Side-chain changes in a minibinder against an HTH iclR-type protein

The target is an HTH iclR-type domain-containing protein from Denitratisoma.

Target sequence: MDKPSKPEMSCSADTPNPQRPLAAPLADEALLVSTLASRFLTGYLRKAYQNFDGDLIMGLVFGEVCLRNIDRVMRPLAAQQDKAPEQWQAFLEKLSREKITPCNALSISEATGIPRETVRRKVKKLEQMGWLIREDLDKLVVTHKPIELLHDFSLEVVQDLLESSREVQGVLDTIGRRR

Starting binder: MEKKKEKLFKLLVKAVQKFMNSLSSSSSGGSSISKFLKKILIFAFFFFFLFIRKSDDEEKLNKDQKVLEEVLS

Modelled complex:
Amino acid sequence: MDKPSKPEMSCSADTPNPQRPLAAPLADEALLVSTLASRFLTGYLRKAYQNFDGDLIMGLVFGEVCLRNIDRVMRPLAAQQDKAPEQWQAFLEKLSREKITPCNALSISEATGIPRETVRRKVKKLEQMGWLIREDLDKLVVTHKPIELLHDFSLEVVQDLLESSREVQGVLDTIGRRR
Amino acid sequence: MEKKKEKLFKLLVKAVQKFMNSLSSSSSGGSSISKFLKKILIFAFFFFFLFIRKSDDEEKLNKDQKVLEEVLS
């Protein structure tokens, strides 16, 4: 039984041109993306360290309370799907009236992995600073005081995140063009 | 001032949508860095949202507008 040998004619074409499908290797680009992300994260942590008097655990606790408080506001924004509402004014009025959602300290401990006793101490400190209040005994709400005090920090975070995102996207676009 | 705040809220809505769409395009969803960056984004826009609602400081509102326009460019 003859098994045909594979003549390569030709192809040549020669081109061992693969139809290849496979994506380009990512080793150097993955390192670059990781470096850009690490640079952003390190800068963010430095700024948070400065804005929370060196108490990054308190910063994590406060940040998680903020994330939980904003949940009801963020749901309409995420659901909008890039479609402009026909009635922008009514939509904006609804959004501006959304209330901050109170949260409890146990959910903060579970979300961050920080022990409950430590979370309670940081919450007490944040309450003493006037940055948090309690509603209904155990529900935490961010006050207006940190909104004013952390405004510049928030601007810097967005600007740094935007720059890092542009740099990462540029690397990812290069990967897509190479194959 | 009220017209400026209305413009800022429109810019904020668009900026949040742009970033949320960008982060959700990584459909694997399993990246710890992507989840952490999403939290930082939401935290920062939380401060824009609440600041715009109550601020009377036109100079800081102009800074916010510039940042939001840069995000959208």
């Amino acid at each position: 039984m003859d098994k045909p040998s594979k003549p390569e004619m030709s192809c040549s074409a020669d081109t061992p041109n693969p139809q290849r499908p496979l994506a380009a290797p990512l080793a150097d680009e993955a390192l670059l993306v990781s470096t850009l992300a690490s640079r952003f994260l390190t800068g963010y942590l430095r700024k948070a360290y400065q804005n929370f008097d060196g108490d990054l655990i308190m910063g994590l606790v406060f940040g998680e309370v903020c994330l939980r408080n904003i949940d009801r506001v963020m749901r309409p924004l995420a659901a909008q799907q890039d479609k402009a509402p026909e009635q922008w004014q009514a939509f904006l009025e609804k959004l501006s009236r959304e209330k901050i959602t109170p949260c409890n300290a146990l959910s903060i401990s579970e979300a961050t992995g920080i022990p409950r006793e430590t979370v309670r101490r940081k919450v007490k400190k944040l309450e003493q600073m006037g940055w948090l209040i309690r509603e209904d005994l155990d529900k935490l709400v961010v006050t207006h005081k940190p909104i004013e005090l952390l405004h510049d920090f928030s601007l810097e975070v967005v600007q740094d995140l935007l720059e890092s995102s542009r740099e990462v996207q540029g690397v990812l676009d290069t990967i897509g063009r190479r194959r | 001032m009220e017209k400026k705040k209305e413009k800022l809220f429109k810019l904020l809505v668009k900026a949040v949508q742009k970033f949320m769409n960008s982060l959700s395009s990584s459909s694997s969803g399993g990246s710890s860095i992507s989840k952490f960056l999403k939290k930082i984004l939401i935290f920062a826009f939380f401060f824009f949202f609440l600041f715009i609602r109550k601020s009377d400081d036109e100079e800081k509102l102009n800074k916010d507008q510039k940042v939001l326009e840069e995000v959208l460019s």

All structures and binding outcomes here are computed predictions, not measurements.

1. What would you expect Ala44→Thr, in the binder's second helix, to do to binding strength? It is predicted to weaken it, so the starting design remains the incumbent. Alanine rests against target Val157, whereas threonine meets target Ser154 and Val158. Its hydroxyl may be costly to bury on this largely nonpolar surface.

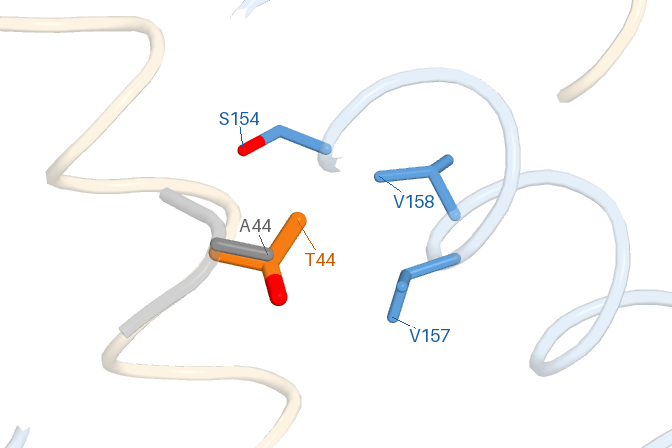
Ala44→Thr beside target Ser154, Val157 and Val158, with the old side chain gray, the new one orange and target residues blue. Here and below, any dashes link polar atoms that lie close in one sampled model; the text counts only contacts that most of the models share.

2. Do Phe9→Lys in the binder's first helix and Val71→Ile in its third sacrifice binding strength? Yes, predicted strength falls, and both are dropped. In the incumbent, Phe9 grazes target Leu92 and Val71 lies against target Leu162. The variant cannot be placed reliably, so its contacts offer no explanation.

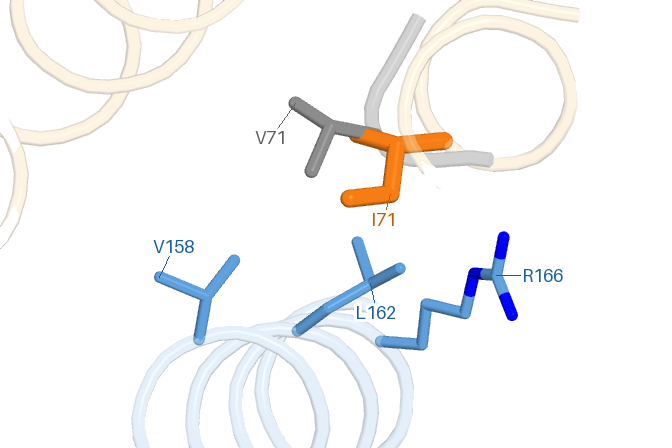
Val71→Ile, overlaid on the earlier pose, with target Val158, Leu162 and Arg166.

3. Which way, if any, does Val67→Thr in the third helix move binding? Computed binding stays about level, and the incumbent stands. Both side chains contact target Leu155 and Gln159. Threonine has much the same shape as valine, and this partly polar spot seems to tolerate its hydroxyl.

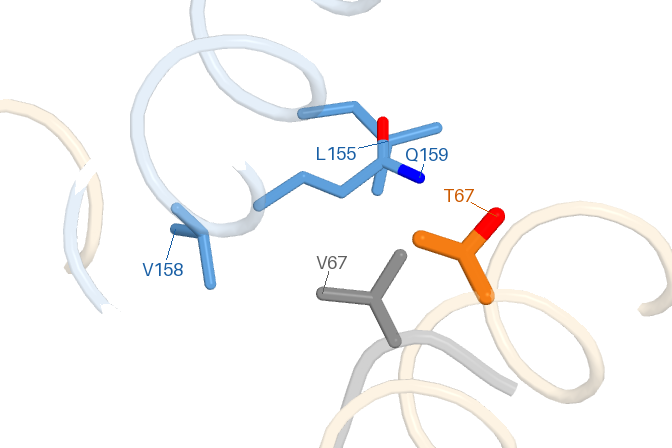
Val67→Thr with target Leu155, Val158 and Gln159.

4. Are Phe36→Leu in the second helix and Lys63→Pro in the third expected to enhance or reduce affinity? They are expected to reduce it sharply and are discarded. The incumbent's Phe36 meets target Leu41 and its Lys63 meets target Leu155, but the variant has no dependable placement. Proline, lacking a backbone amide hydrogen, may disrupt the helix, though the smaller leucine could also contribute.

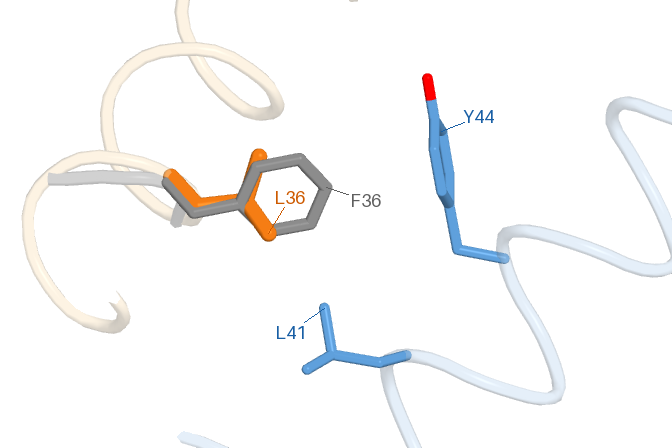
Phe36→Leu with target Leu41 and Tyr44.

5. Would Val13→Met in the first helix be worth keeping for binding? No, predicted binding declines. Valine nestles against target Trp88 and Leu92, while the methionine variant's position on the target is uncertain. A long, flexible side chain may fit this spot less well than a compact one.

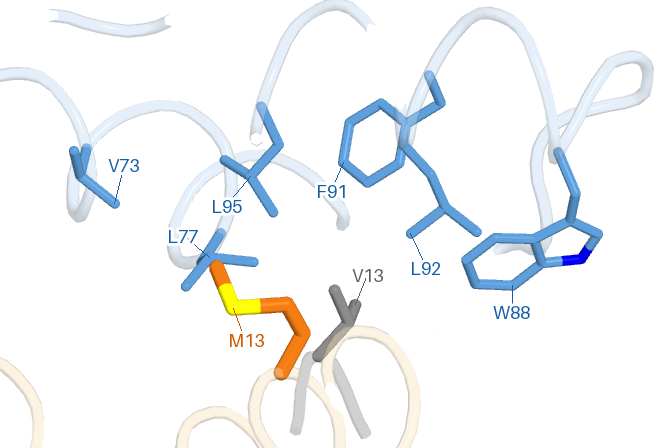
Val13→Met, overlaid on the earlier pose, with target Leu77, Trp88, Phe91 and Leu92.

6. What should Ile40→Pro and Phe51→His, both in the second helix, do to binding? They are predicted to weaken it greatly and are not kept. The incumbent's Ile40 lies against target Phe40 and Tyr44, and its Phe51 against target Ile147, Glu148 and His151. No trustworthy complex emerges for the variant. Proline may distort the helix, and the more polar histidine may pack less well.

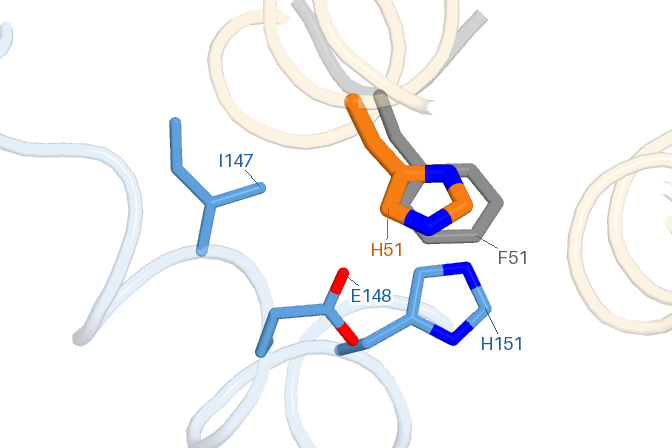
Phe51→His with target Ile147, Glu148 and His151.

7. Do Phe9→Glu in the first helix and Phe46→Tyr in the second sacrifice binding strength? No, modelled strength is roughly preserved, though the incumbent stays. Binder position 9 still only brushes target Leu92. Tyrosine keeps target Cys66 and Ile70 while exchanging Val142 for Leu95, which suggests that either aromatic ring can serve here.

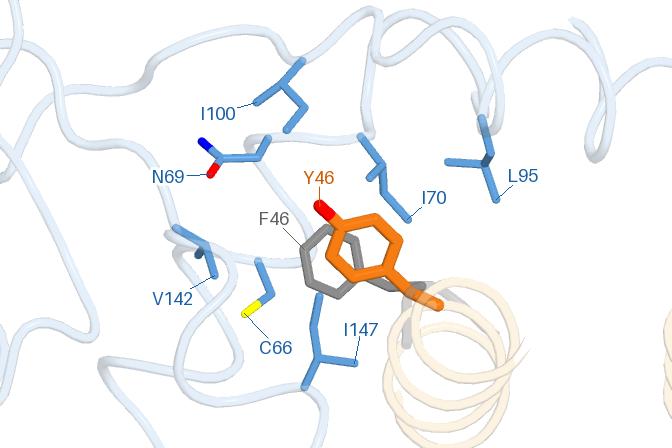
Phe46→Tyr with target Cys66, Ile70, Leu95 and Val142.

8. Which way, if any, does Phe47→Met in the second helix move binding? Upward: predicted binding improves, and this variant becomes the incumbent. Methionine retains target Ile147, Leu150 and Ser154 but gives up Phe62, Cys66 and Pro146. Meanwhile, binder Phe45 gains target Ile70, Val73 and Leu77. Replacing a rigid ring with a flexible, still hydrophobic chain may let the helix settle more comfortably.

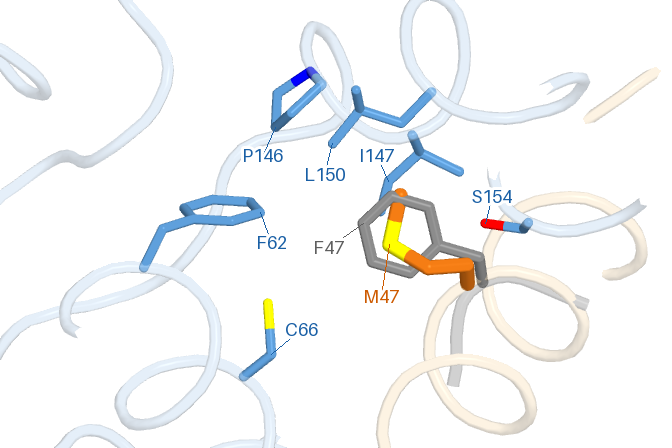
Phe47→Met with target Phe62, Cys66, Pro146, Ile147, Leu150 and Ser154.

9. Are Ser22→Val in the first helix and Arg53→Lys in the second expected to enhance or reduce affinity? A reduction is expected, so neither is kept. Valine reaches target Ser165, where serine had no stable partner. Lysine hydrogen-bonds to the target backbone at Ser96, whereas arginine did so at Glu98. Binder Phe45 also loses target Val73 and Leu77, which may outweigh the new contacts.

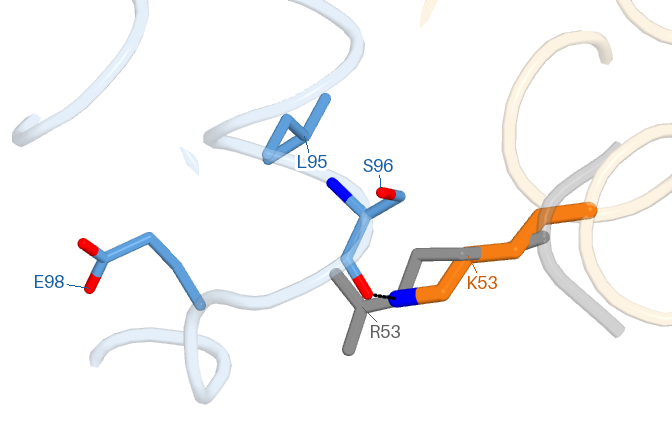
Arg53→Lys with target Leu95, Ser96 and Glu98.

10. Would Phe45→Met in the second helix and Glu70→Arg in the third be worth keeping? No, computed binding declines steeply. Binder Phe45 covers target Ile70, Val73, Met74 and Leu77, while methionine meets target Trp88 instead. Binder Glu70 contacts target Leu162 and forms a salt bridge with target Arg166, while arginine merely skims target Gln159. Both lost packing and reversed charge are plausible causes.

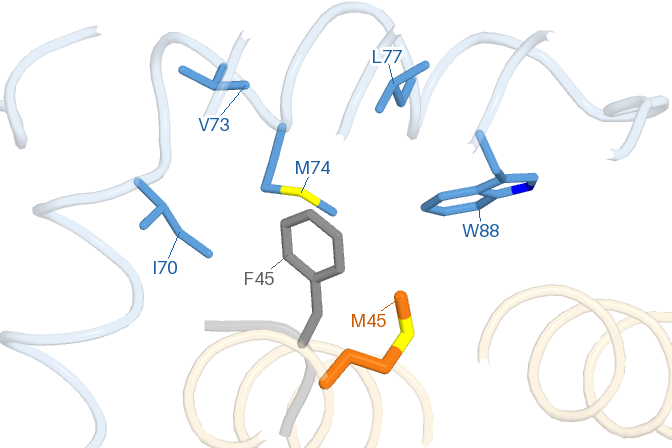
Phe45→Met with target Ile70, Val73, Met74, Leu77 and Trp88.

11. What would you expect from Phe51→Ile in the second helix with Glu70→Lys in the third? Much weaker binding is predicted, and the incumbent stays. The variant finds no reliable bound arrangement. It lacks the ring that lay against target Ile147, Glu148 and His151, and the negative charge that paired with target Arg166. Either loss could matter.

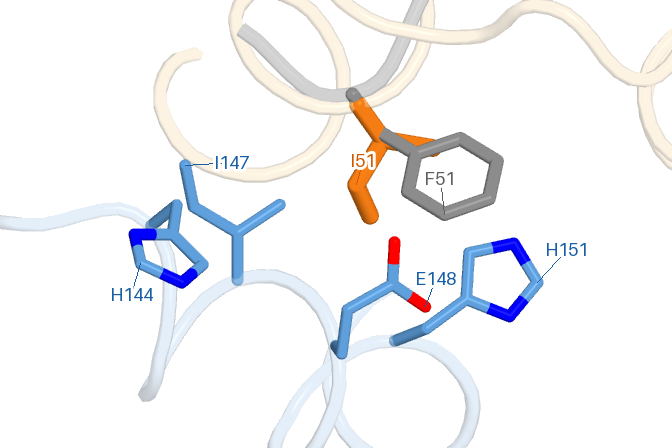
Phe51→Ile with target His144, Ile147, Glu148 and His151.

12. Do Val13→Ile in the first helix and Met47→Phe in the second sacrifice binding strength? Yes, a great deal of predicted strength, so both are rejected. Isoleucine keeps target Trp88 but trades Leu77 and Phe91 for Leu92. Phenylalanine regains target Phe62, Cys66 and Pro146, while binder Phe45 loses target Ile70 and Val73. Undoing round 8 probably explains part of the drop, and extra bulk at position 13 may add to it.

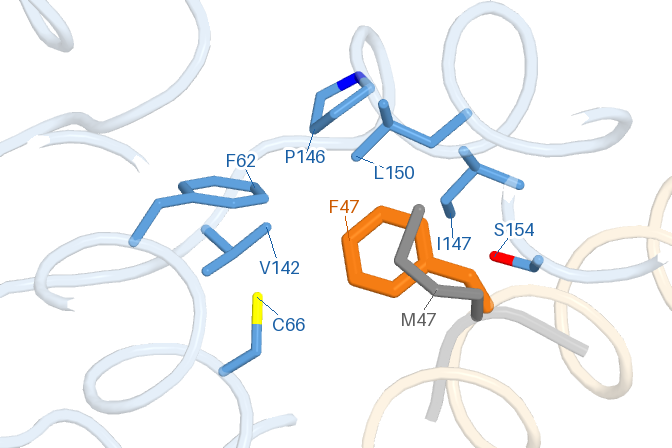
Met47→Phe with target Phe62, Cys66, Pro146, Ile147 and Leu150.

13. Which way, if any, does binding move with Val13→Tyr in the first helix and Ile40→Thr in the second? Far downward in the prediction, leaving the incumbent in place. Valine fits against target Leu77, Trp88 and Phe91, and isoleucine against target Phe40 and Tyr44. The variant's placement is unresolved, but tyrosine may crowd the first patch and threonine may be too small or polar for the second.

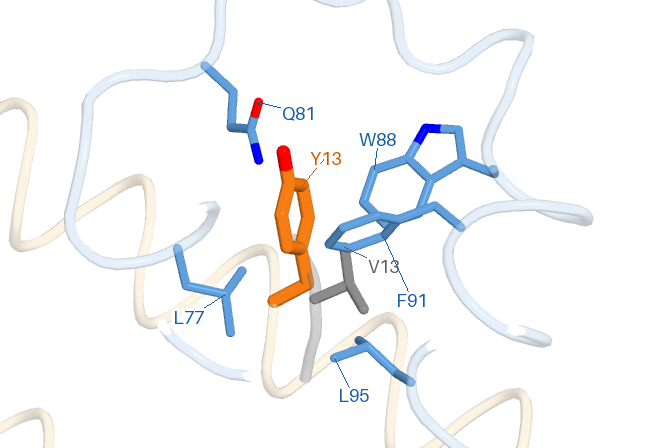
Val13→Tyr with target Leu77, Gln81, Trp88, Phe91 and Leu95.

14. Are Arg53→Leu in the second helix and Val71→Arg in the third expected to enhance or reduce affinity? A large reduction is expected, and both are dropped. Leucine loses the hydrogen bond to the target's Glu98 backbone and only brushes Leu77 and Gln81. Where valine grazed target Val158 and Leu162, arginine rests on Leu162, forms a salt bridge with Glu163 and makes a backbone hydrogen bond with Arg166. However, it also nears that residue's positive charge, and the whole binder shifts, perhaps offsetting these gains.

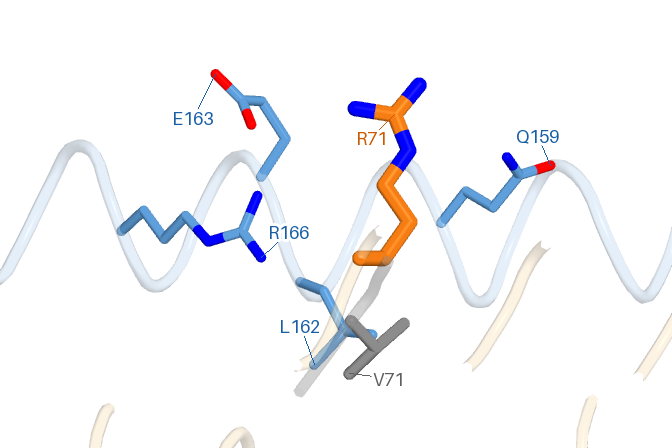
Val71→Arg, with the old binder overlaid on the new pose, beside target Gln159, Leu162, Glu163 and Arg166.

15. Would Phe48→Leu and Lys54→Glu, both in the second helix, be worth keeping? Yes, predicted binding improves, and both join the incumbent. Leucine keeps target Leu155 and Val158 and adds Ser154, while glutamate loosens lysine's contact with target His144. Binder Ala44 also gains target Ser154, and binder Phe19 gains target Ser165. The smaller leucine may permit a closer fit, but neither change is tested alone.

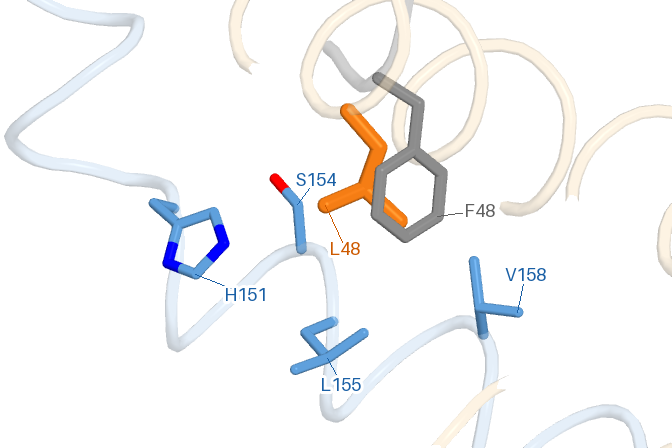
Phe48→Leu with target His151, Ser154, Leu155 and Val158.

16. What should Ala15→Val in the first helix and Asp64→Leu in the third do to binding? Little or nothing, by prediction, so the incumbent remains. Alanine's faint touch on target Val158 and Leu162 disappears, and leucine gives up aspartate's hydrogen bond to target His151, only grazing Leu155. Binder Glu70 regains target Leu162 and the salt bridge to Arg166, which may compensate.

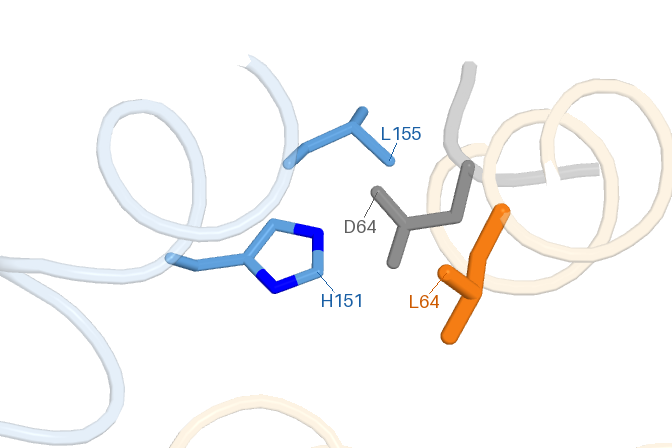
Asp64→Leu with target His151 and Leu155.

17. Do Ala44→Val in the second helix and Val67→Ile in the third sacrifice binding strength? No, modelled strength improves, and both are kept. Binder position 44 still meets target Ser154 and Val157, and position 67 still meets target Leu155 and Gln159. Binder Phe45 gains target Val158, and binder Lys18 no longer sits near the like-charged target Arg166, though some packing is lost elsewhere. Slightly larger nonpolar side chains may fill the same sites better, but the credit cannot be divided.

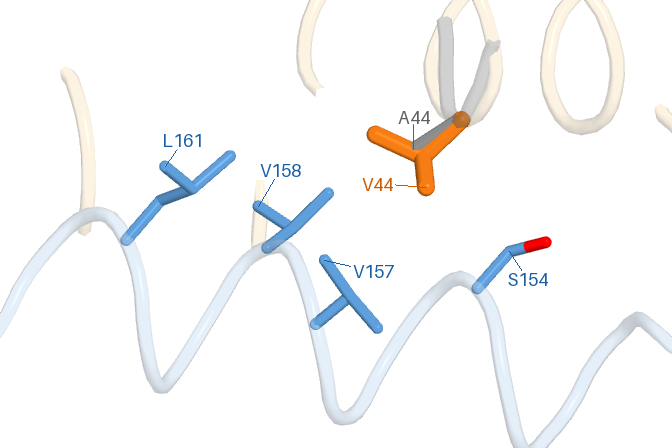
Ala44→Val with target Ser154, Val157, Val158 and Leu161.

The best design carries Ala44→Val, Phe47→Met, Phe48→Leu, Lys54→Glu and Val67→Ile. It is predicted to bind far better than the start, with a confidently modelled interface.

Final binder: MEKKKEKLFKLLVKAVQKFMNSLSSSSSGGSSISKFLKKILIFVFFMLFLFIRESDDEEKLNKDQKILEEVLS

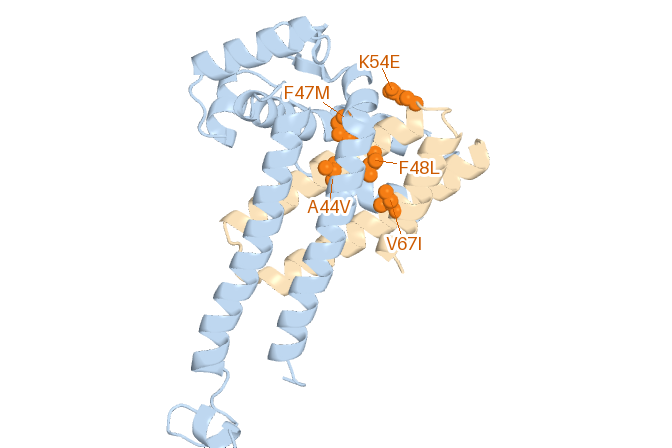
The final complex, with the target pale blue, the binder pale orange and side chains that differ from the start as orange spheres.

The predictions favor a hydrophobic second helix as the core of the interface, with fit apparently mattering more than size. Flexible methionine at binder position 47 has the clearest support, while valine at 44 and leucine at 48 succeed within paired changes. Binder Phe36, Ile40, Phe43, Phe45, Phe51 and an aromatic ring at 46 supply further packing. On the binder's flanking helices, the predictions favor compact valine at 13, near target Phe91, isoleucine at 67, against target Leu155, and glutamate at 70, near target Arg166.

They disfavor threonine at binder position 44 and larger side chains at 13. On the evidence of paired changes only, they also argue against prolines within helices, replacing Phe45 or Phe51, and positive charges at binder positions 70 or 71.